Mutating a nanobody against EspC

Target, the excreted virulence factor EspC (type VII ESX diderm) from Micromonosporaceae, possibly a single domain: MPDIEVDVATVRRLQAAAAEAAAGLGGLHTAIAGAAEVPPGAFGHLPFASDILRDKYAEQVRGGMEMFRAGQDAFDRVGTSLGATADSYERNEQQIDAGFTAIRSGLGR

Starting nanobody (VHH): QVQLVESGGGLVQAGGSLRLSCAASGSTVSNSILGWYRQAPGKQRELVATIYRGGSTDYADSVKGRFTISRDNAKNTVYLQMNSLKPEDTAVYYCRHDVYTGGYAYSYWGQGTQVTVSS

This is the structural model for those sequences.
């Protein structure tokens, strides 16, 4: 197995990619929500038949919206985990740098 | 320039409640992921609560049922309602906000607000 150090910049780019995927699913959710609002008369004006068709359409759209929201939530949770990993790595690097600066300052310049 | 300002910390007796606020500027809290973290003396910073874009939330097991994260998009502010506080909740609480631009995630933190729970 190759020895691979965690590259914080790569983790931050992966976090952003997860966020972009989640945003795309959110956009689909919004677009589908707009399509669920059927204009008056779009299914005709026949009593009962237009209402039944509208209800069946709305039910199918709602199911799709739930799938997109679940996908968005999943990618956002991945992104949160990646962000926490990056934070931990950055904190360790900052501690190393602060120790180096303190050694330099203690040497008087 | 994204800035986060926490407020609402203080000293409270065990069993009491506090509400922390995180006011954001230079970025919006709507359609964003925000979280509360805490760091007790001598411990690592830990995630306490997260609110996701769609409004779903996650909590650390130690605070579930006692803490509630929420946001007010009109005030560009995120809250942490802390009930049934325990001495082990004593920590500096930090608000965190991630911003995504140019294919990169940038994390912003507030300066923190001290919460002290006396027995």
């Amino acid at each position: 197995m190759p020895d691979i150090e965690v590259d914080v910049a790569t983790v931050r780019r992966l976090q952003a990619a997860a966020a972009e995927a989640a945003a795309g699913l959110g956009g689909l959710h919004t677009a589908i929500a707009g399509a669920a609002e059927v204009p008056p008369g779009a299914f005709g004006h026949l009593p009962f038949a237009s209402d039944i068709l509208r209800d069946k359409y709305a039910e199918q759209v709602r199911g799709g919206m739930e799938m997109f929201r679940a996908g968005q939530d999943a990618f956002d949770r991945v992104g949160t985990s990646l962000g926490a990993t990056a934070d931990s790595y950055e904190r360790n690097e900052q501690q190393i740098d602060a120790g180096f600066t303190a050694i330099r300052s203690g040497l008087g310049r | 320039q994204v800035q986060l300002v926490e407020s609402g910390g203080g000293l409270v007796q065990a069993g009491g409640s506090l509400r922390l606020s995180c006011a954001a500027s230079g970025s919006t809290v709507s359609n964003s992921i925000l979280g509360w973290y805490r760091q007790a003396p001598g411990k690592q910073r830990e995630l306490v609560a997260t609110i996701y874009r769609g409004g779903s939330t996650d909590y650390a097991d130690s605070v579930k049922g006692r803490f509630t994260i929420s946001r007010d998009n009109a005030k560009n502010t995120v809250y942490l309602q802390m009930n049934s506080l325990k001495p082990e909740d004593t920590a500096v609480y930090y608000c965190r906000h991630d911003v995504y631009t140019g294919g990169y995630a940038y994390s912003y933190w507030g300066q923190g607000t001290q919460v002290t729970v006396s027995s």

The site is helical, with one stretch running from target A9 to A23 and another from R69 to R91. It mixes small alanines and glycines with arginines and aspartates. Numbering is sequential along each chain and follows no antibody scheme. Every complex described here is a computed model, and every outcome a prediction rather than a measurement. The starting nanobody is the current lead until a variant replaces it.

1. T50G/Y52F/D58N/S107A. In the binder's CDR2, T50 grazes target T80, Y52 rests against target D76 and R77, and D58 forms a salt bridge with R77. In CDR3, S107 hydrogen-bonds to target R12. Predicted affinity falls, and the variant is dropped. It has no reliable pose to inspect. Each mutation removes a hydroxyl or a charge, so lost polar contacts are a plausible cause.

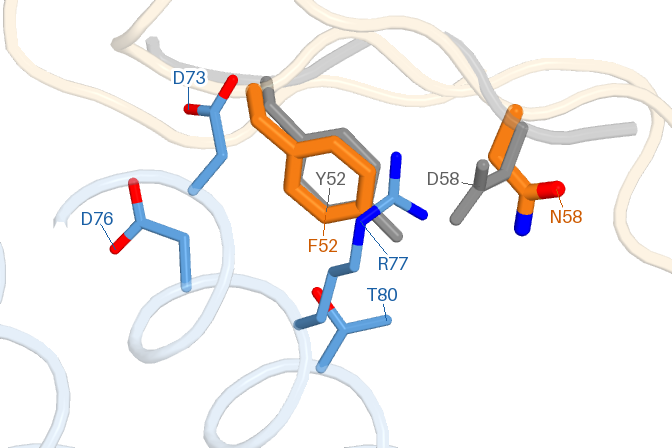
Y52F and D58N near target D73, D76, R77 and T80, with old side chains gray, new ones orange and target residues blue. In every panel, a dashed line is a polar contact in that particular model; the text follows the consensus of the predictions, so the two can differ.

2. R53V. This CDR2 arginine hydrogen-bonds to the backbone of target A19 and pairs with target D76. Predicted binding is essentially unchanged, so the current lead stays. Valine only brushes target Q72 and D76, and binder R96 stops packing against target G83. The arginine's bonds appear to add little overall, perhaps because ordering a long, charged side chain has its own cost.

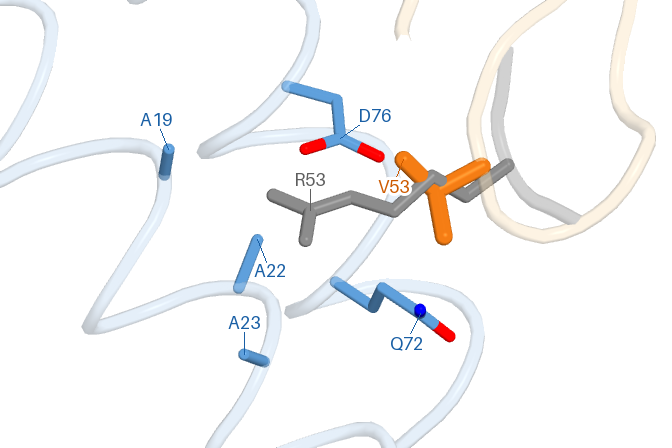
R53V with target A19, A22, A23, Q72 and D76.

3. G54N/D58W/D98N/Y104S. Binder G54 lies at the edge of target R69, and D58 pairs with target R77. In CDR3, D98 hydrogen-bonds to target Q15, while Y104 covers target A9, R12 and R13. The result is a large predicted loss, and nothing is kept. The complex cannot be modeled with confidence. Giving up both a salt bridge and a broad aromatic contact could explain this, though no mutation is isolated.

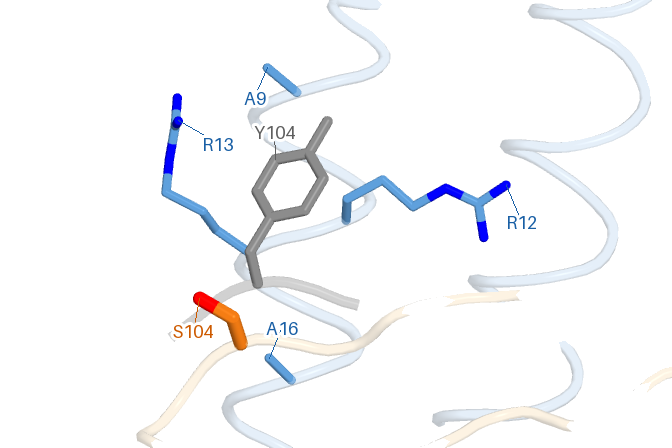
Y104S, overlaid on the earlier design's pose, with target A9, R12, R13 and A16.

4. Y52E. The binder's tyrosine lies against target D76 and R77. Predicted affinity falls sharply, and Y52 is retained. No dependable pose emerges. Glutamate might in principle pair with R77, but it removes the flat ring and brings negative charge close to D76, either of which could account for the loss.

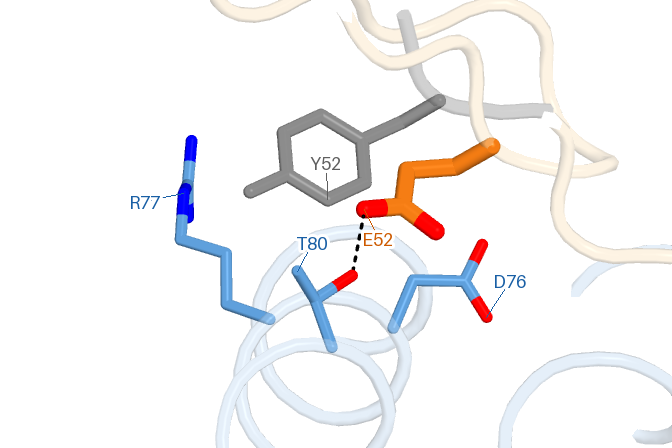
Y52E beside target D76, R77 and T80.

5. G54S. With no side chain, this CDR2 glycine makes only marginal contact with target R69. The mutation is predicted to improve binding, and the variant becomes the current lead. Serine packs against R69 and hydrogen-bonds to target D73, although binder R96 loses its packing on target G83. The likely benefit is a small hydrogen-bond donor placed within reach of a carboxylate.

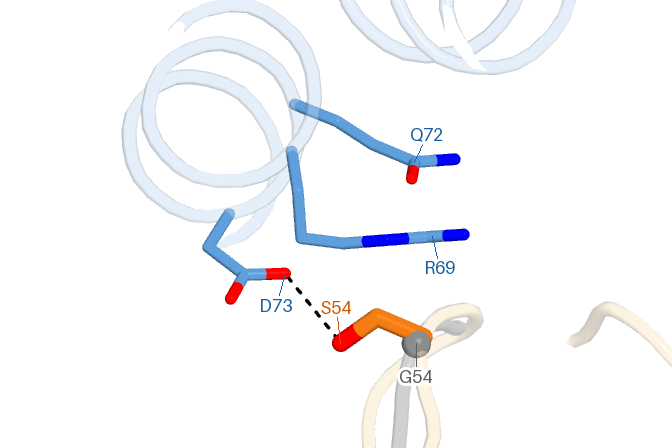
G54S with target R69, Q72 and D73.

6. R96Y. At the base of CDR3, R96 forms a salt bridge with target D87 and hydrogen-bonds to the backbone of target G83, but also sits near the like charge of target R12. Predicted affinity holds level, and the mutation is not adopted. Tyrosine just reaches target T80, while binder S107 gains a hydrogen bond to D87 and binder W109 packs against it. These contacts, with relief of the repulsion, may offset the lost salt bridge.

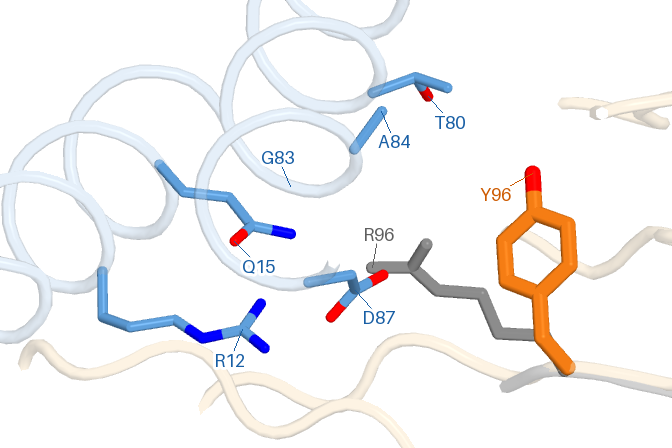
R96Y among target R12, Q15, T80, G83, A84 and D87.

7. Y52D/S56D/D58N/G103K. In the binder, Y52 contacts target D76 and R77, S56 hydrogen-bonds to target D73, and D58 pairs with R77. G103 skims target R12, R13 and A16. Predicted binding is much weaker, so the variant is discarded. Its placement is uncertain, but the charges look mismatched: new aspartates would face target aspartates, and a lysine would approach target arginines.

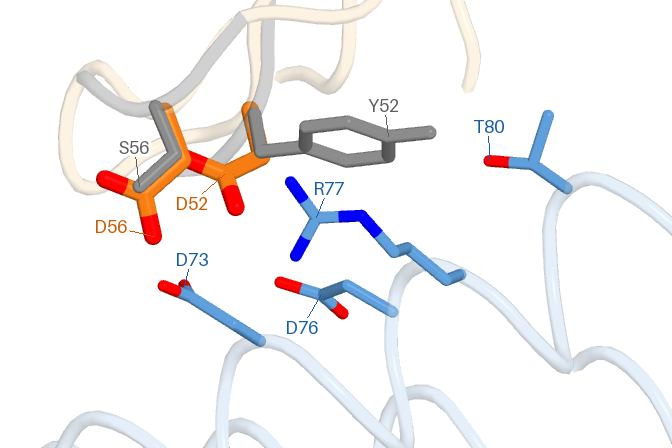
Y52D and S56D, superimposed on the earlier design's pose, with target D73, D76, R77 and T80.

8. D98L. The binder's aspartate hydrogen-bonds to target Q15. This single mutation is expected to hurt badly and is not carried forward. Modeling yields no trustworthy complex. Leucine is similar in length but has no hydrogen-bonding group, which suggests that this position needs a side chain able to make polar contacts.

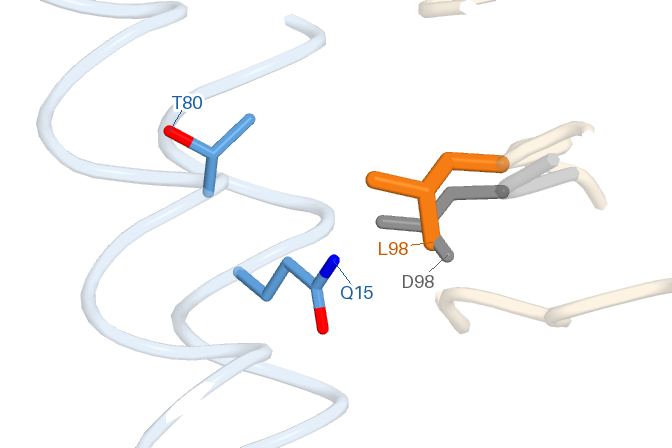
D98L near target Q15 and T80.

9. Y52A/S54D/D58S/Y104F. Binder Y52 and D58 both engage target R77, with Y52 also against D76. S54 contacts target R69 and D73, and Y104 spans target A9, R12 and R13. A large predicted loss leaves the current lead in place. With no credible pose, the cause is unclear. Stripping side chains from R77 and setting an acid beside D73 seem likelier culprits than the conservative Y104F, whose own effect is unknown.

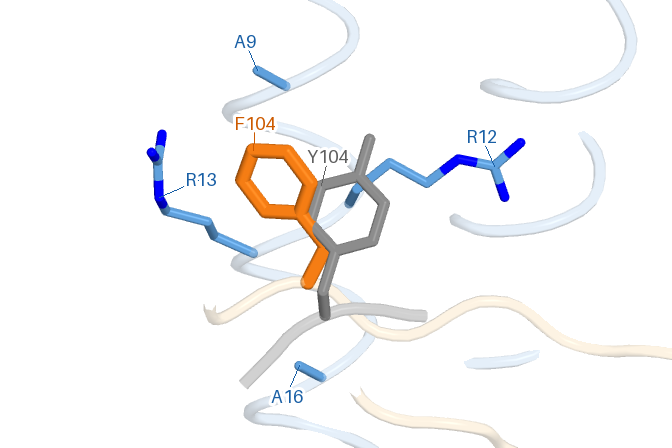
Y104F with target A9, R12, R13 and A16.

10. R53Y/S54N/A105N/S107R. Binder R53 touches target A19 and A23 and pairs with D76, while S54 contacts target R69 and D73. In CDR3, A105 fits against target R12 and Q15, making a backbone-to-backbone hydrogen bond with R12, and S107 also bonds to R12. Predicted affinity drops steeply, and the variant is set aside. The binding mode is unresolved. Asparagine may crowd the close approach at 105, and arginine at 107 may repel R12.

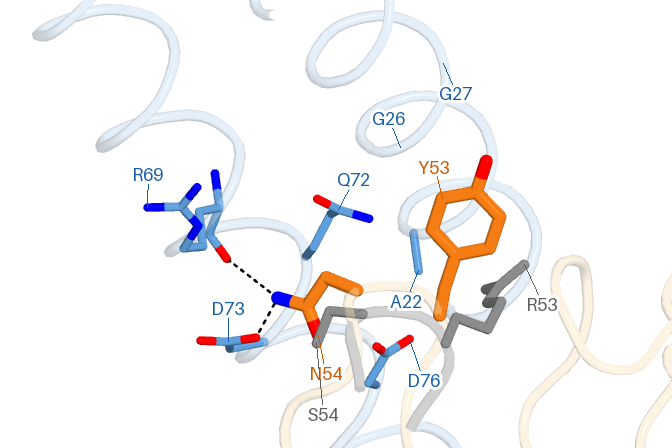
R53Y and S54N with target A22, R69, Q72, D73 and D76.

11. Y100N. This CDR3 tyrosine lies across target Q15, A16 and A19. There is no appreciable predicted change, and the current lead keeps Y100. Asparagine packs only against A16. Binder Y104 also loses its packing on target R13, as does binder A105 on target R12. The thinner contacts do not explain the level outcome, but the ring appears dispensable in this background.

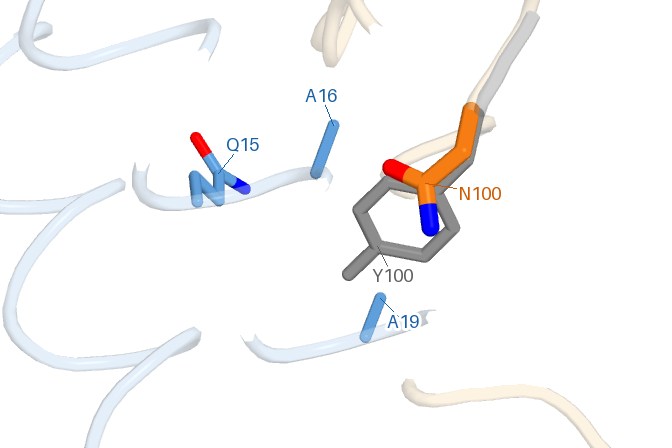
Y100N beside target Q15, A16 and A19.

12. I33Y/T57A/D58S/S107M. I33, in the binder's CDR1, sits against target D76. Binder T57 lightly touches target R77, D58 forms a salt bridge with it, and S107 hydrogen-bonds to target R12. The set is predicted to impair binding severely and is dropped. No convincing pose is found. A bulky ring at 33 or the loss of polar partners for the target's arginines could be responsible.

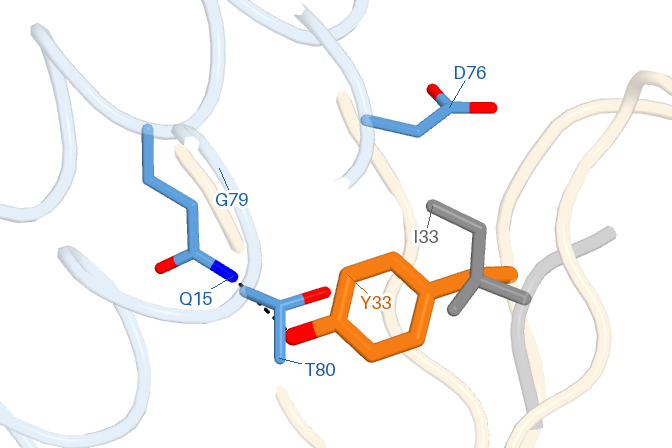
I33Y with target Q15, D76, G79 and T80.

13. Y52R. The binder's ring rests on target D76 and R77. Predicted binding is weaker, so tyrosine stays. Arginine keeps both contacts and adds packing and a salt bridge with target D73, but brings its positive charge close to R77. Binder R53 loses its packing on target A23, and binder Y100 on target Q15. Since glutamate also fares poorly here, this patch of mixed charge probably suits a neutral ring better than either charge.

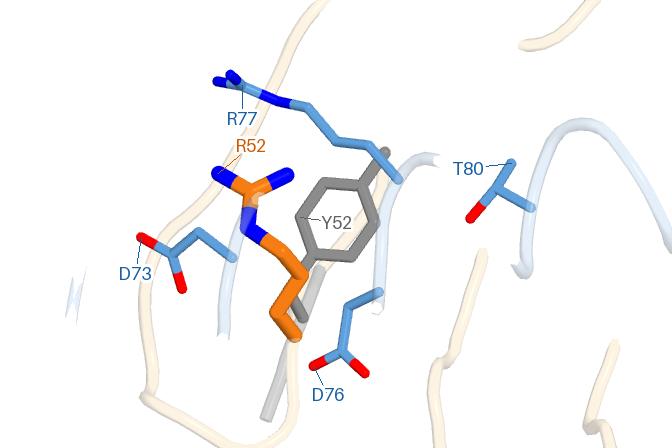
Y52R with target D73, D76, R77 and T80.

14. T28S/V29I/S54G/V99E. Binder T28 and V29 in CDR1 and V99 in CDR3 have no consistent target contact, whereas S54 touches target R69 and hydrogen-bonds to D73. Predicted affinity falls a long way, and none of the mutations is kept. G54 bonds to D73 through its backbone, and the other new residues stay off the target. In the binder's CDR3, D98 loses its bond to target Q15, Y104 its packing on target A9, and A105 its backbone bond to target R12. Undoing G54S likely costs something, and V99E may disturb the loop indirectly.

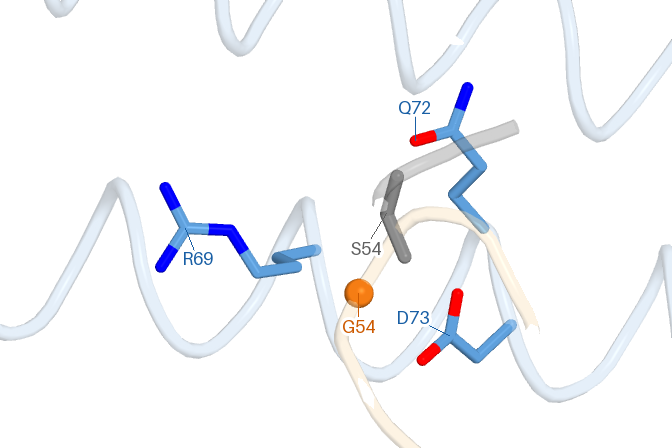
S54G near target R69, Q72 and D73.

15. Y100F. The binder's tyrosine covers target Q15, A16 and A19. Predicted affinity is about the same, and the current lead stands. Phenylalanine preserves all of that packing, so the hydroxyl seems to contribute little on this alanine-rich surface.

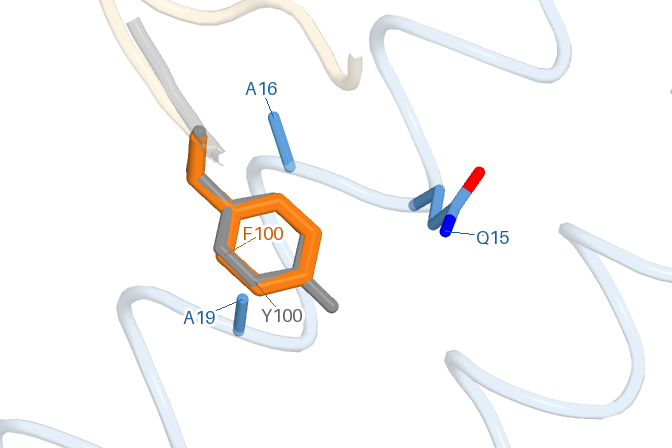
Y100F against target Q15, A16 and A19.

16. I33Q/S56T/R96N/D98Y. Binder I33 contacts target D76, and S56 hydrogen-bonds to target D73. Binder R96 bonds to target G83 and D87 while lying near R12, and D98 bonds to target Q15. The combination brings a predicted gain and becomes the current lead. Q33 hydrogen-bonds to target T80 and the backbone of D76, and T56 both bonds to and packs against D73. N96 barely reaches D87, but Y98 hydrogen-bonds to it and to the backbone of target A84, while packing against Q15 and G83. Binder S107 trades its bond with R12 for one with D87. Binder R45 gains packing on target R91, R53 shifts its packing from target A23 to Q72, and S54 loses its packing on target R69. Unlike leucine, tyrosine at 98 combines packing with hydrogen bonding, and removing R96 may ease repulsion, but the credit cannot be divided among these mutations.

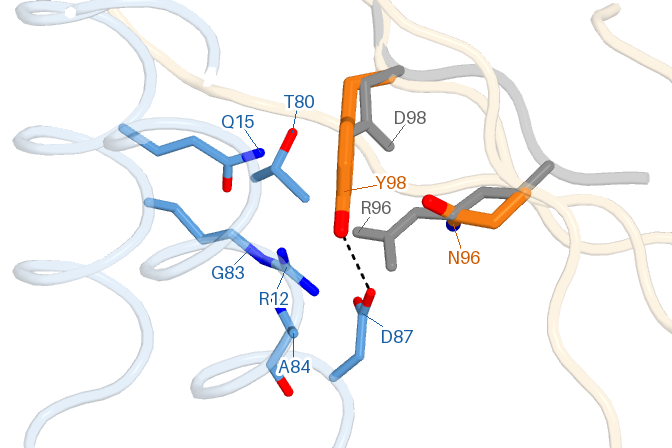
D98Y and R96N among target R12, Q15, T80, G83, A84 and D87.

17. Y100L. In the current lead, the binder's ring still spans target Q15, A16 and A19. The mutation is expected to hurt and is not kept. Leucine holds A16 and A19 but misses Q15. Binder Q33 loses its bond to the backbone of target D76 and binder A105 its packing on target R12, while binder R53 regains target A23. Asparagine also missed Q15 without penalty, so that contact alone is no explanation. Leucine's branched shape or the changed background may matter.

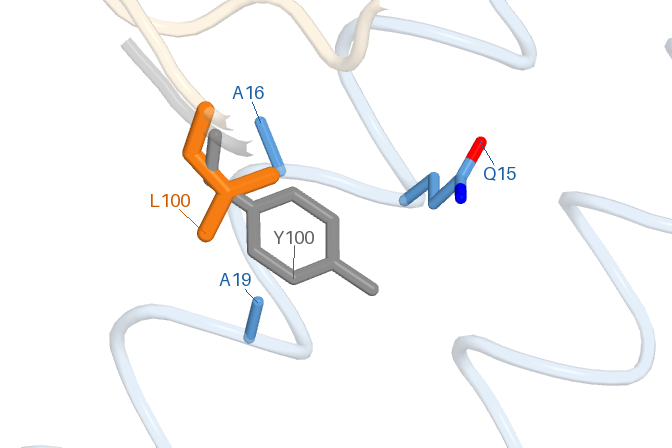
Y100L with target Q15, A16 and A19.

18. Y52R. The mutation now comes in the background containing Q33 and T56, where binder Y52 still lies against target D76 and R77. The predicted loss is large, and Y52 remains. This time no well-defined pose is obtained. Repulsion from R77 and loss of the ring are again plausible, though neither explains why the penalty is greater.

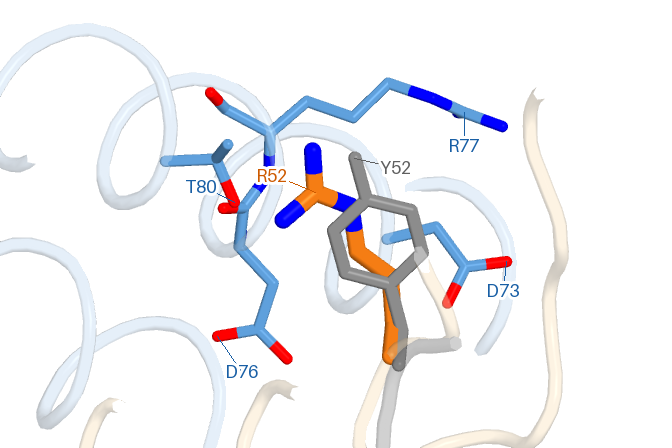
Y52R, laid onto the earlier design's pose, with target D73, D76, R77 and T80.

The best design is variant 16, which carries I33Q/G54S/S56T/R96N/D98Y. Its predicted binding is much stronger than that of the starting nanobody, and its interface is modeled with moderate confidence.

Final sequence: QVQLVESGGGLVQAGGSLRLSCAASGSTVSNSQLGWYRQAPGKQRELVATIYRSGTTDYADSVKGRFTISRDNAKNTVYLQMNSLKPEDTAVYYCNHYVYTGGYAYSYWGQGTQVTVSS

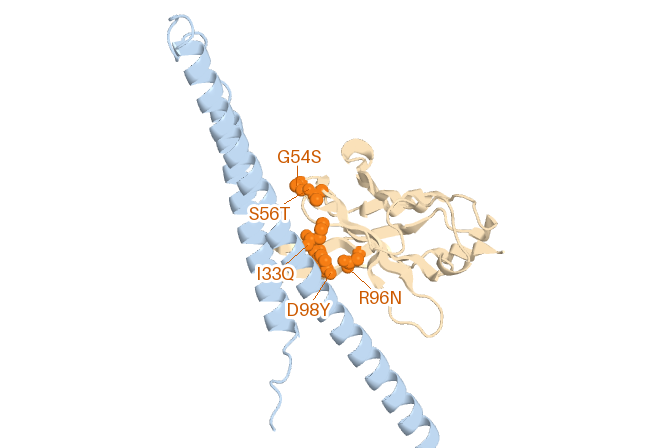
The whole final complex, with the target pale blue, the binder pale orange and side chains that differ from the start as orange spheres.

Against this target, the predictions favor a CDR2 with a neutral aromatic ring, tyrosine, at 52 over target D76 and R77, and small hydroxyl side chains at 54 and 56 facing target D73. They also favor keeping binder D58 paired with R77: every variant that replaces it has weaker predicted binding, although it is never changed alone. At binder 33, the best model has a glutamine bonding to target D76 and T80.

In CDR3, the predictions favor a hydrogen-bonding side chain at 98, with tyrosine reaching from target Q15 to D87 in the best design. Binder Y104 and the small A105 hold the helix around target R12, and S107 bonds to target D87, though none is tested singly. Position 100 accepts tyrosine, phenylalanine or asparagine in the backgrounds tried, and the binder's salt bridges from R53 and R96 appear replaceable.

The predictions argue against either charge at binder 52, and against leucine at 98 or 100. Less directly, they disfavor acids facing target D73 and D76 and new positive charges near target R12 and R13.